The target is an ASCH domain-containing protein from Bacteria candidate phyla.

Target sequence: MENKIIKLRFREENREIFEAIRTGRKTVETRAATERYQNIQPGDTLVLVCRKDQCIKQILAVKIFKSITTLLQQYQVQQIHPKLKTEEELKELYYSFPGYQAKIAQYGLVAMELG

Starting binder sequence: NNYYNANAAGYSREEVLEWVEDLARDLRRDEGIRLSPAEVRELAERLYEAGKGYTDDDMLEALDRMRRRIVAAARQ

A model of the two together, with the target as the first chain:
Amino acid sequence: MENKIIKLRFREENREIFEAIRTGRKTVETRAATERYQNIQPGDTLVLVCRKDQCIKQILAVKIFKSITTLLQQYQVQQIHPKLKTEEELKELYYSFPGYQAKIAQYGLVAMELG
Amino acid sequence: NNYYNANAAGYSREEVLEWVEDLARDLRRDEGIRLSPAEVRELAERLYEAGKGYTDDDMLEALDRMRRRIVAAARQ
């Protein structure tokens, strides 16, 4: 079984999220579980890039959820987004992204636990 | 507040160029494929124009497609 490298790229305006992951304050990364995320396995490497900076994390666990509600049965909102406190805030954020509500409805959410 | 993963403001040309330069480094390391600086700039400009209105995940998928096309072309 060959381990894969998955890259995530962050805008400078989102540097705080990149730094939260780099320093270990944020240990769970979530995305709509679209095709690029469907073959991720524990042991794969996550490379995060922000401008000229990068950091490397290991994917320790991969979990699929049908909805934000079921995701939050497993994780606290603060683990997903350090400045958010409620499910409604997280829904408002994710549903503000163009087309993301439909992607979540179609594909669900992937949670990557990082180490 | 720039805490969100949304592409509400779009990507700058500089950010897109950096991402394609990073892809070029990956292609050299992983596949032995060398893109000229002119090729990198051309790819970045095309991605910048195509990516107006893309989310972060849309941009990542576009880069995945770009990599696959370059690798396929090099093997023909």

All structures and binding outcomes described here are computed predictions, and none has been measured.

The first mutant changes binder Asp22 to Glu and Leu60 to Arg, and from what the model says, the pair likely diminishes binding greatly. In the starting design, which serves as the template, Asp22 on helix 2 forms salt bridges with target Lys7 and Arg9, while Leu60 on helix 4 rests against target Leu8, Arg9 and Arg36. The mutant cannot be placed reliably on the target. Repulsion between Arg60 and these arginines is plausible, although this mutant does not separate the substitutions.

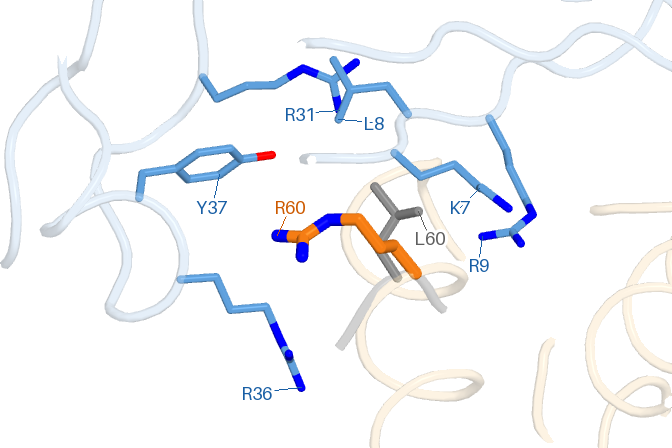
Binder Leu60 to Arg near target Leu8, Arg9 and Arg36, with the old side chain in gray, the new one in orange and target residues in blue. These views use one predicted model apiece and draw its polar contacts as dashes; the text follows the consensus of the predictions, so the two can differ.

The variant with binder Asp22 to Glu alone probably binds the target worse, according to the prediction. Glu22 keeps the salt bridges to target Lys7 and Arg9, but binder Leu63 loses its packing against that arginine. Since the charge is unchanged, the extra methylene may be disturbing the local fit.

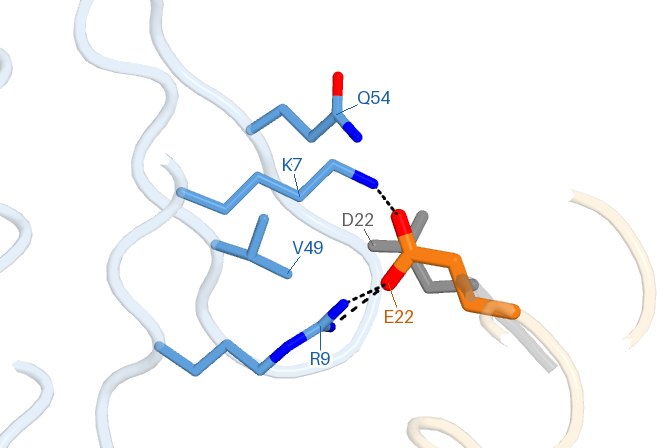
Binder Asp22 to Glu, with target Lys7, Arg9 and Val49.

Changing binder Trp19 to Glu and Asp57 to Glu is flagged as a possible loss of predicted affinity. On helix 2, Glu19 lies against target Arg9 as the tryptophan does, and adds a salt bridge. On helix 4, Glu57 retains the aspartate's interactions with target Arg31 and Tyr37 but not its hydrogen bond to target Tyr100. Either that loss or the removal of the broad indole surface could be responsible.

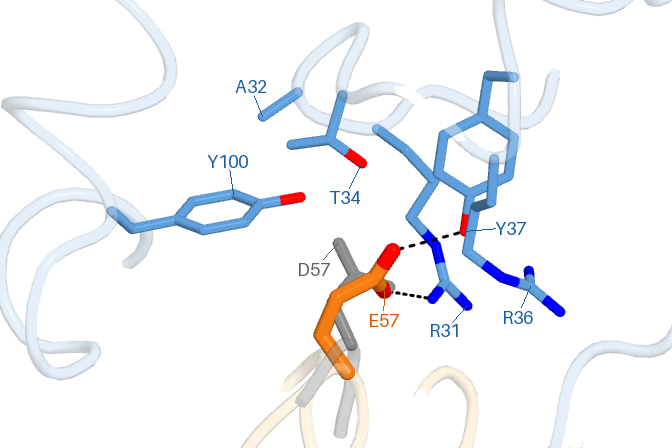
Binder Asp57 to Glu among target Arg31, Tyr37 and Tyr100.

According to the model, binder Tyr3 to Leu likely has no effect on binding. Tyr3, on helix 1, packs against target Ile17, His81 and Lys83, whereas leucine only grazes His81. The ring's contacts therefore seem to contribute little, and the template stays as it is.

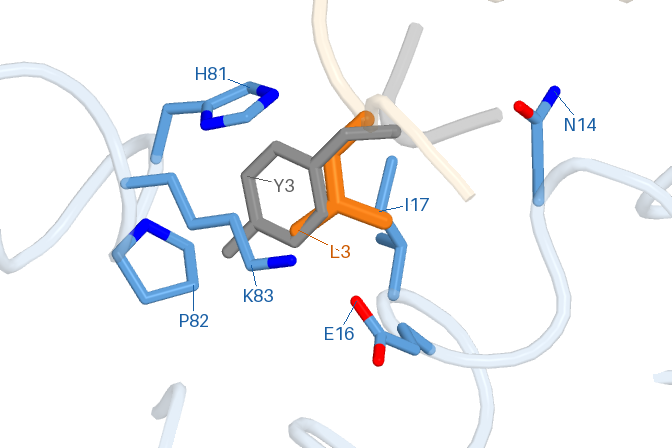
Binder Tyr3 to Leu, with target Ile17, His81 and Lys83.

The mutant carrying binder Leu60 to Tyr and Leu63 to Asp is predicted to bind about as well as the template. Tyr60 keeps the packing against target Leu8 and Arg36 and hydrogen bonds to the backbone of target Arg9. Asp63, also on helix 4, gives up the leucine's contact with that arginine. Binder Asp57 loses its hydrogen bond to target Tyr100, and binder Asp64 its salt bridge to target Arg36. Gains and losses may cancel, and neither substitution is kept.

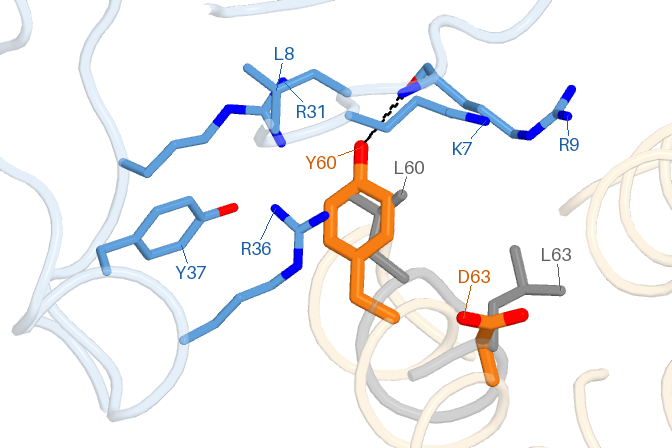
Binder Leu60 to Tyr and Leu63 to Asp, beside target Leu8, Arg9 and Arg36.

Binder Glu14 to Asp with Leu63 to Ala is flagged as possibly neutral for predicted affinity. Shortening the acid on helix 2 breaks its salt bridge with target Arg51, and alanine no longer reaches target Arg9, against which binder Asp22 now packs. Neither original contact appears essential, and the template is unchanged.

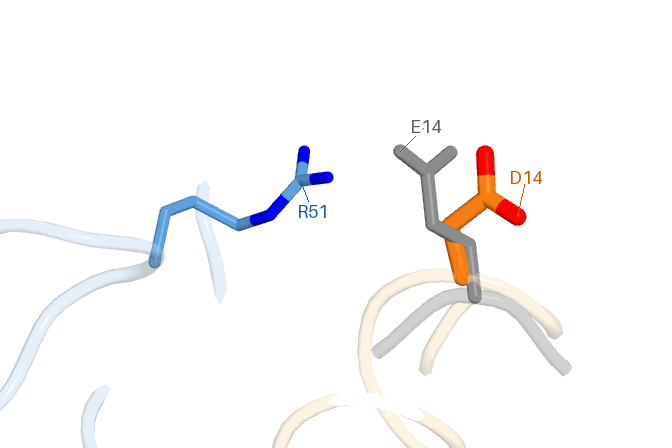
Binder Glu14 to Asp, with target Arg51.

The model suggests that binder Glu18 to Gln likely leaves binding as it is, and the substitution is not adopted. Glu18, on helix 2, lies along target Arg51 and pairs with its charge, while the neutral amide makes only marginal contact. A new salt bridge from binder Asp26 to target Arg9 may compensate, or the original ion pair may simply be worth little.

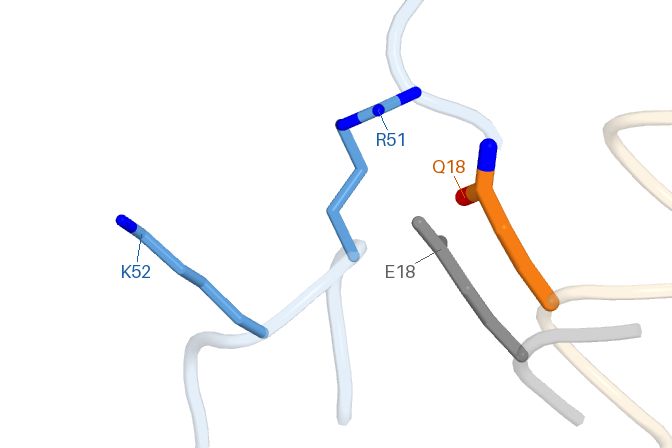
Binder Glu18 to Gln near target Arg51 and Lys52.

The variant with binder Tyr4 to Arg and Leu60 to Arg is expected to bind the target far worse. In the template, Tyr4 on helix 1 only brushes target Asn14, Leu93 and Phe97, whereas Leu60 is well seated. The mutant yields no trustworthy complex from which to read contacts. The same happens in the earlier mutant containing Arg60, which casts suspicion on a positive charge beside target Arg9 and Arg36, though Arg60 is not tested alone.

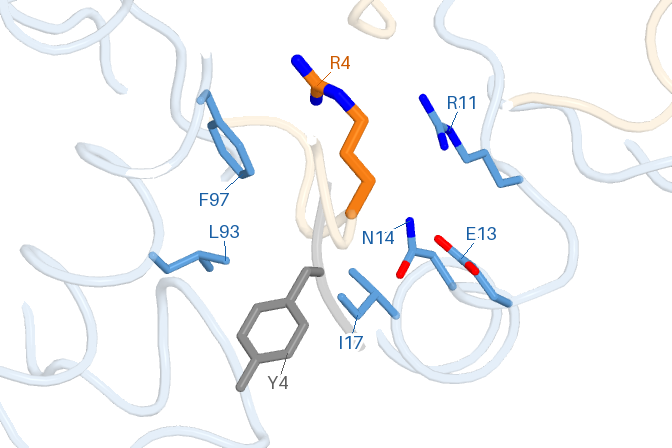
Binder Tyr4 to Arg, with target Asn14, Leu93 and Phe97.

Binder Tyr54 to Phe is flagged as a possible gain in predicted affinity, and this mutant becomes the template. The tyrosine, in the loop before helix 4, skims target Arg11, and phenylalanine has no persistent contact with the target. Elsewhere, binder Glu15 replaces binder Asp56 as the salt-bridge partner of that arginine and releases the backbone of target Glu12. Removing the hydroxyl may act indirectly through the loop, but the contacts do not explain the gain.

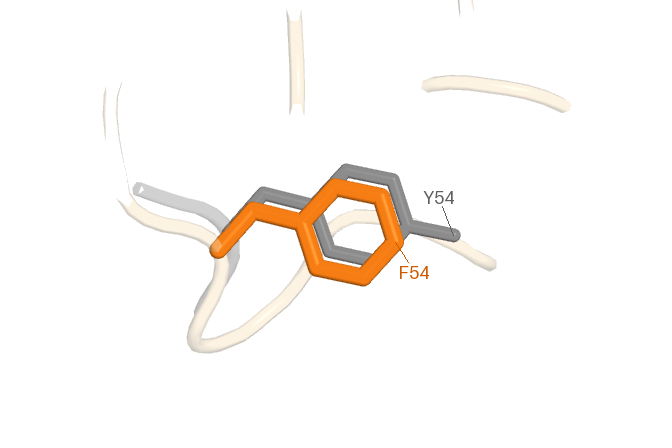
Binder Tyr54 to Phe, with no target residue near enough to be drawn.

From what the model says, binder Asp58 to Glu likely diminishes binding relative to the new template. Either acid at this helix 4 position forms a salt bridge with target Lys103, so the contacts offer no explanation.

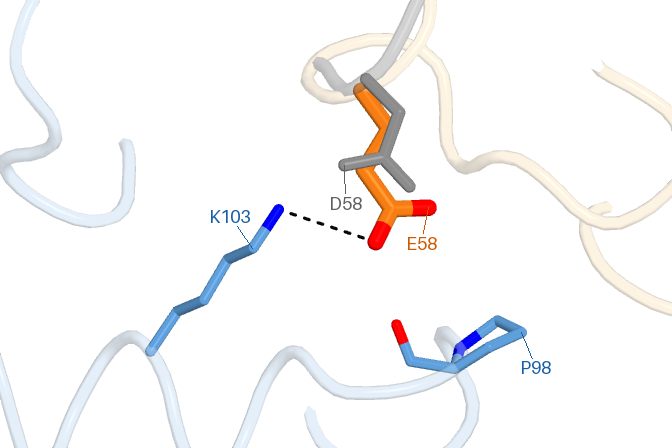
Binder Asp58 to Glu, with target Pro98 and Lys103.

The mutant combining binder Ser12 to Thr with Asp58 to Glu probably binds worse than the template, as modelled. Neither serine nor threonine at loop position 12 holds a lasting target contact, and Glu58 still pairs with target Lys103. A backbone hydrogen bond to target Arg11 passes from binder Gly10 to Phe54, and binder Glu15 turns toward target Glu12 and Arg51. These rearrangements evidently do not make up for the loss seen with Glu58 alone.

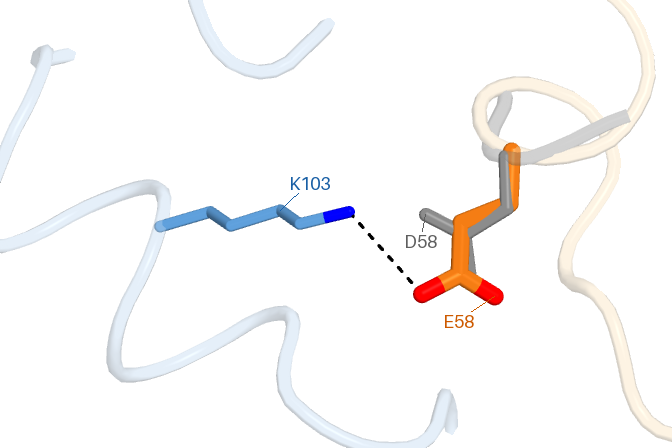
Binder Asp58 to Glu in the mutant also carrying Thr12, with target Lys103.

For binder Leu60 to Phe, the prediction flags a possible loss of affinity. The ring still lies against target Arg9 and Arg36 but loses target Leu8. Leucine and the tolerated tyrosine both reach Leu8, so this hydrophobic contact may matter more than side-chain size, although the tyrosine is seen only alongside another substitution.

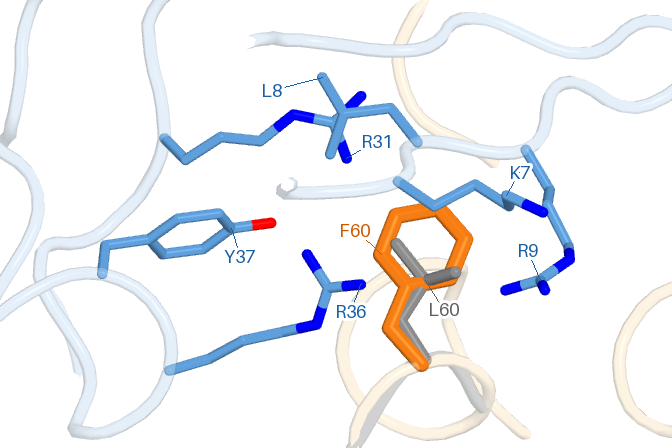
Binder Leu60 to Phe among target Leu8, Arg9 and Arg36.

According to the model, binder Tyr11 to Met together with Asp58 to Glu likely enhances binding greatly, and both substitutions enter the template. Met11, in the loop before helix 2, packs against target Arg11 as tyrosine does, and Glu58 keeps the salt bridge to target Lys103. Target Arg11 also gains packing from binder Glu15 and a salt bridge from binder Asp56. Because Glu58 alone is unfavorable on the same template, the gain points to methionine, at least in this pairing. Its slim, flexible side chain may let neighboring residues close around the arginine.

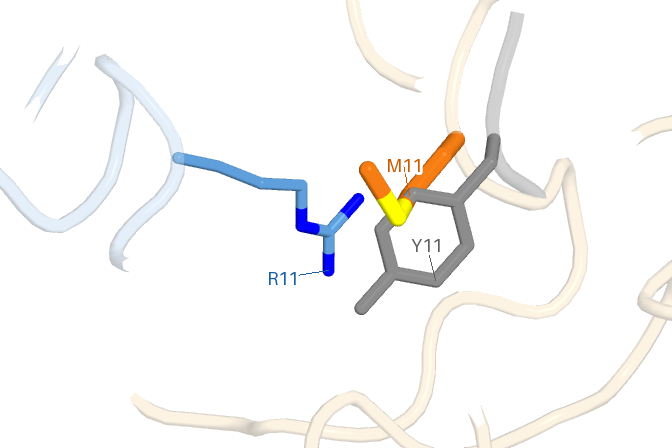
Binder Tyr11 to Met beside target Arg11.

The binder Asp64 to Gly variant is predicted to bind the target far worse. Glycine removes the salt bridge from helix 4 to target Arg36, and the binder shifts on the target. That bridge also disappears in the Tyr60 and Asp63 mutant without a net penalty, so its loss is probably not the whole cause. Glycine favors helices poorly and may also loosen the segment carrying binder Asp57 and Leu60.

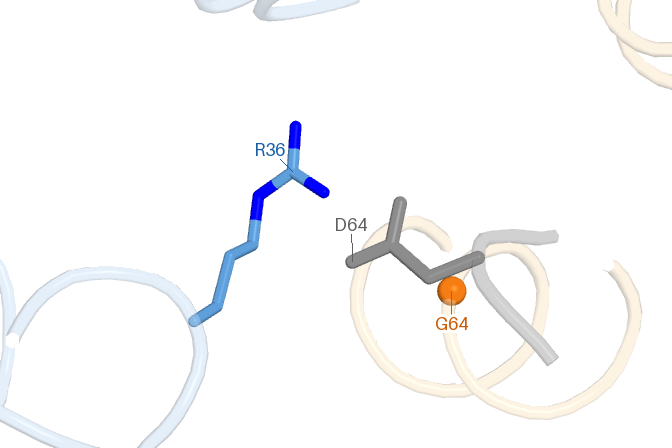
Binder Asp64 to Gly, with target Arg36.

Changing binder Tyr3 to Gln and Met11 to Arg is flagged as a possible large loss of predicted affinity. Gln3 gives up the packing that Tyr3 makes with target Lys83 and Leu93 in this template. The binder's new Arg11 still lies against the target's Arg11, but brings like charges together, and binder Glu15 no longer packs there. Given the earlier tolerance of leucine at position 3, repulsion is the likelier cause, though neither substitution is isolated.

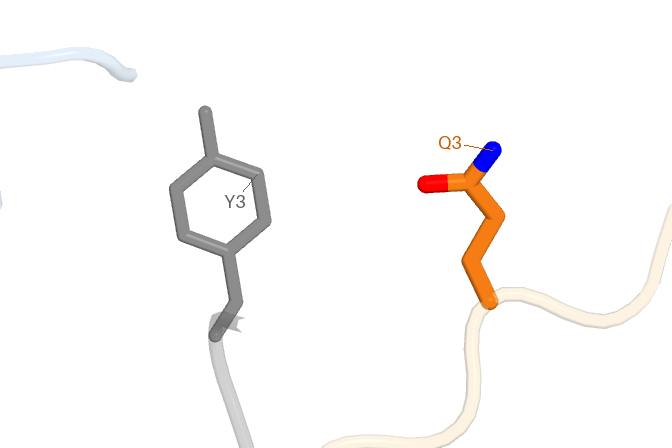
Binder Tyr3 to Gln, with the template superposed on the mutant's pose and no target residue close enough to draw.

The model indicates that binder Glu18 to Tyr likely enhances binding, and the substitution is kept. Tyrosine gives up the salt bridge to target Arg51 but packs against both Arg51 and Lys52, whose long side chains suit an aromatic face. Binder Glu15 now pairs with target Arg51 and hydrogen bonds to the backbone of target Glu12. Since removing the charge with glutamine is neutral on an earlier template, the added packing is a plausible source of the gain.

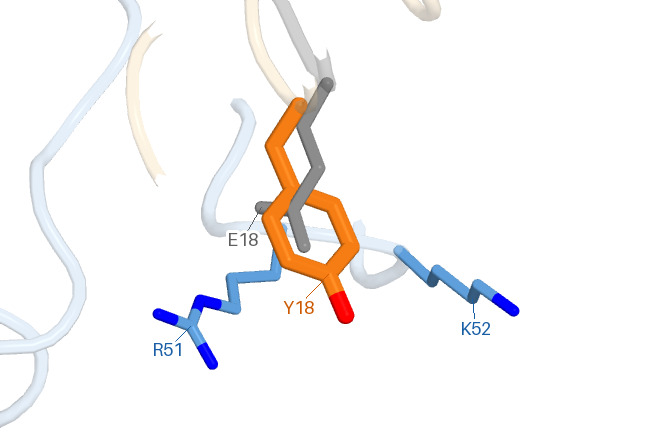
Binder Glu18 to Tyr, with target Arg51 and Lys52.

The best design overall thus carries Tyr11 to Met, Glu18 to Tyr, Tyr54 to Phe and Asp58 to Glu. Its interface is modelled with confidence, and it is predicted to bind far better than the starting design.

Final binder sequence: NNYYNANAAGMSREEVLYWVEDLARDLRRDEGIRLSPAEVRELAERLYEAGKGFTDDEMLEALDRMRRRIVAAARQ

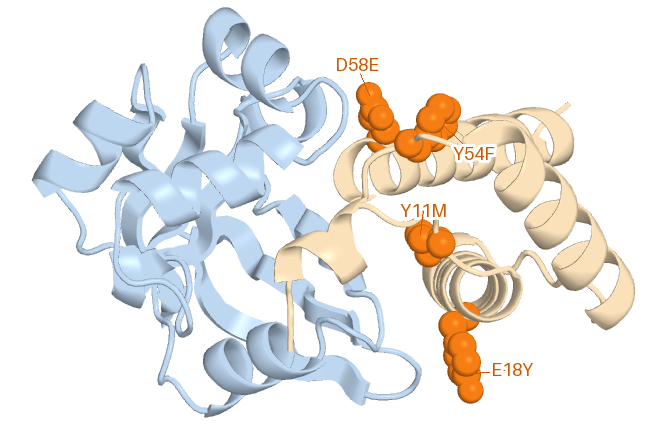
The whole final complex, with the target in pale blue, the binder in pale orange and the side chains that differ from the start as orange spheres.

Taken together, the predictions favor a binder that meets this basic surface with acids while packing uncharged side chains against its arginines and lysines. Helices 2 and 4 carry most of the interface. Binder Asp22 and Asp26 pair with target Lys7 and Arg9, binder Asp57 engages target Arg31, Tyr37 and Tyr100, and binder Asp64 pairs with target Arg36. The length of the acid matters: in single substitutions, aspartate is preferred to glutamate at positions 22 and 58, even though Glu58 is carried forward with Met11.

For packing, the predictions favor methionine at binder position 11 against target Arg11, tyrosine at 18 against target Arg51 and Lys52, and leucine at 60 within reach of target Leu8. Phenylalanine is preferred at 54 for reasons that remain unclear, while positions 3, 14 and 63 each tolerate a smaller residue. The predictions argue against phenylalanine at 60 and glycine at 64 and, on the evidence of double mutants, against arginine at 11 or 60, where it would face the target's own positive charges.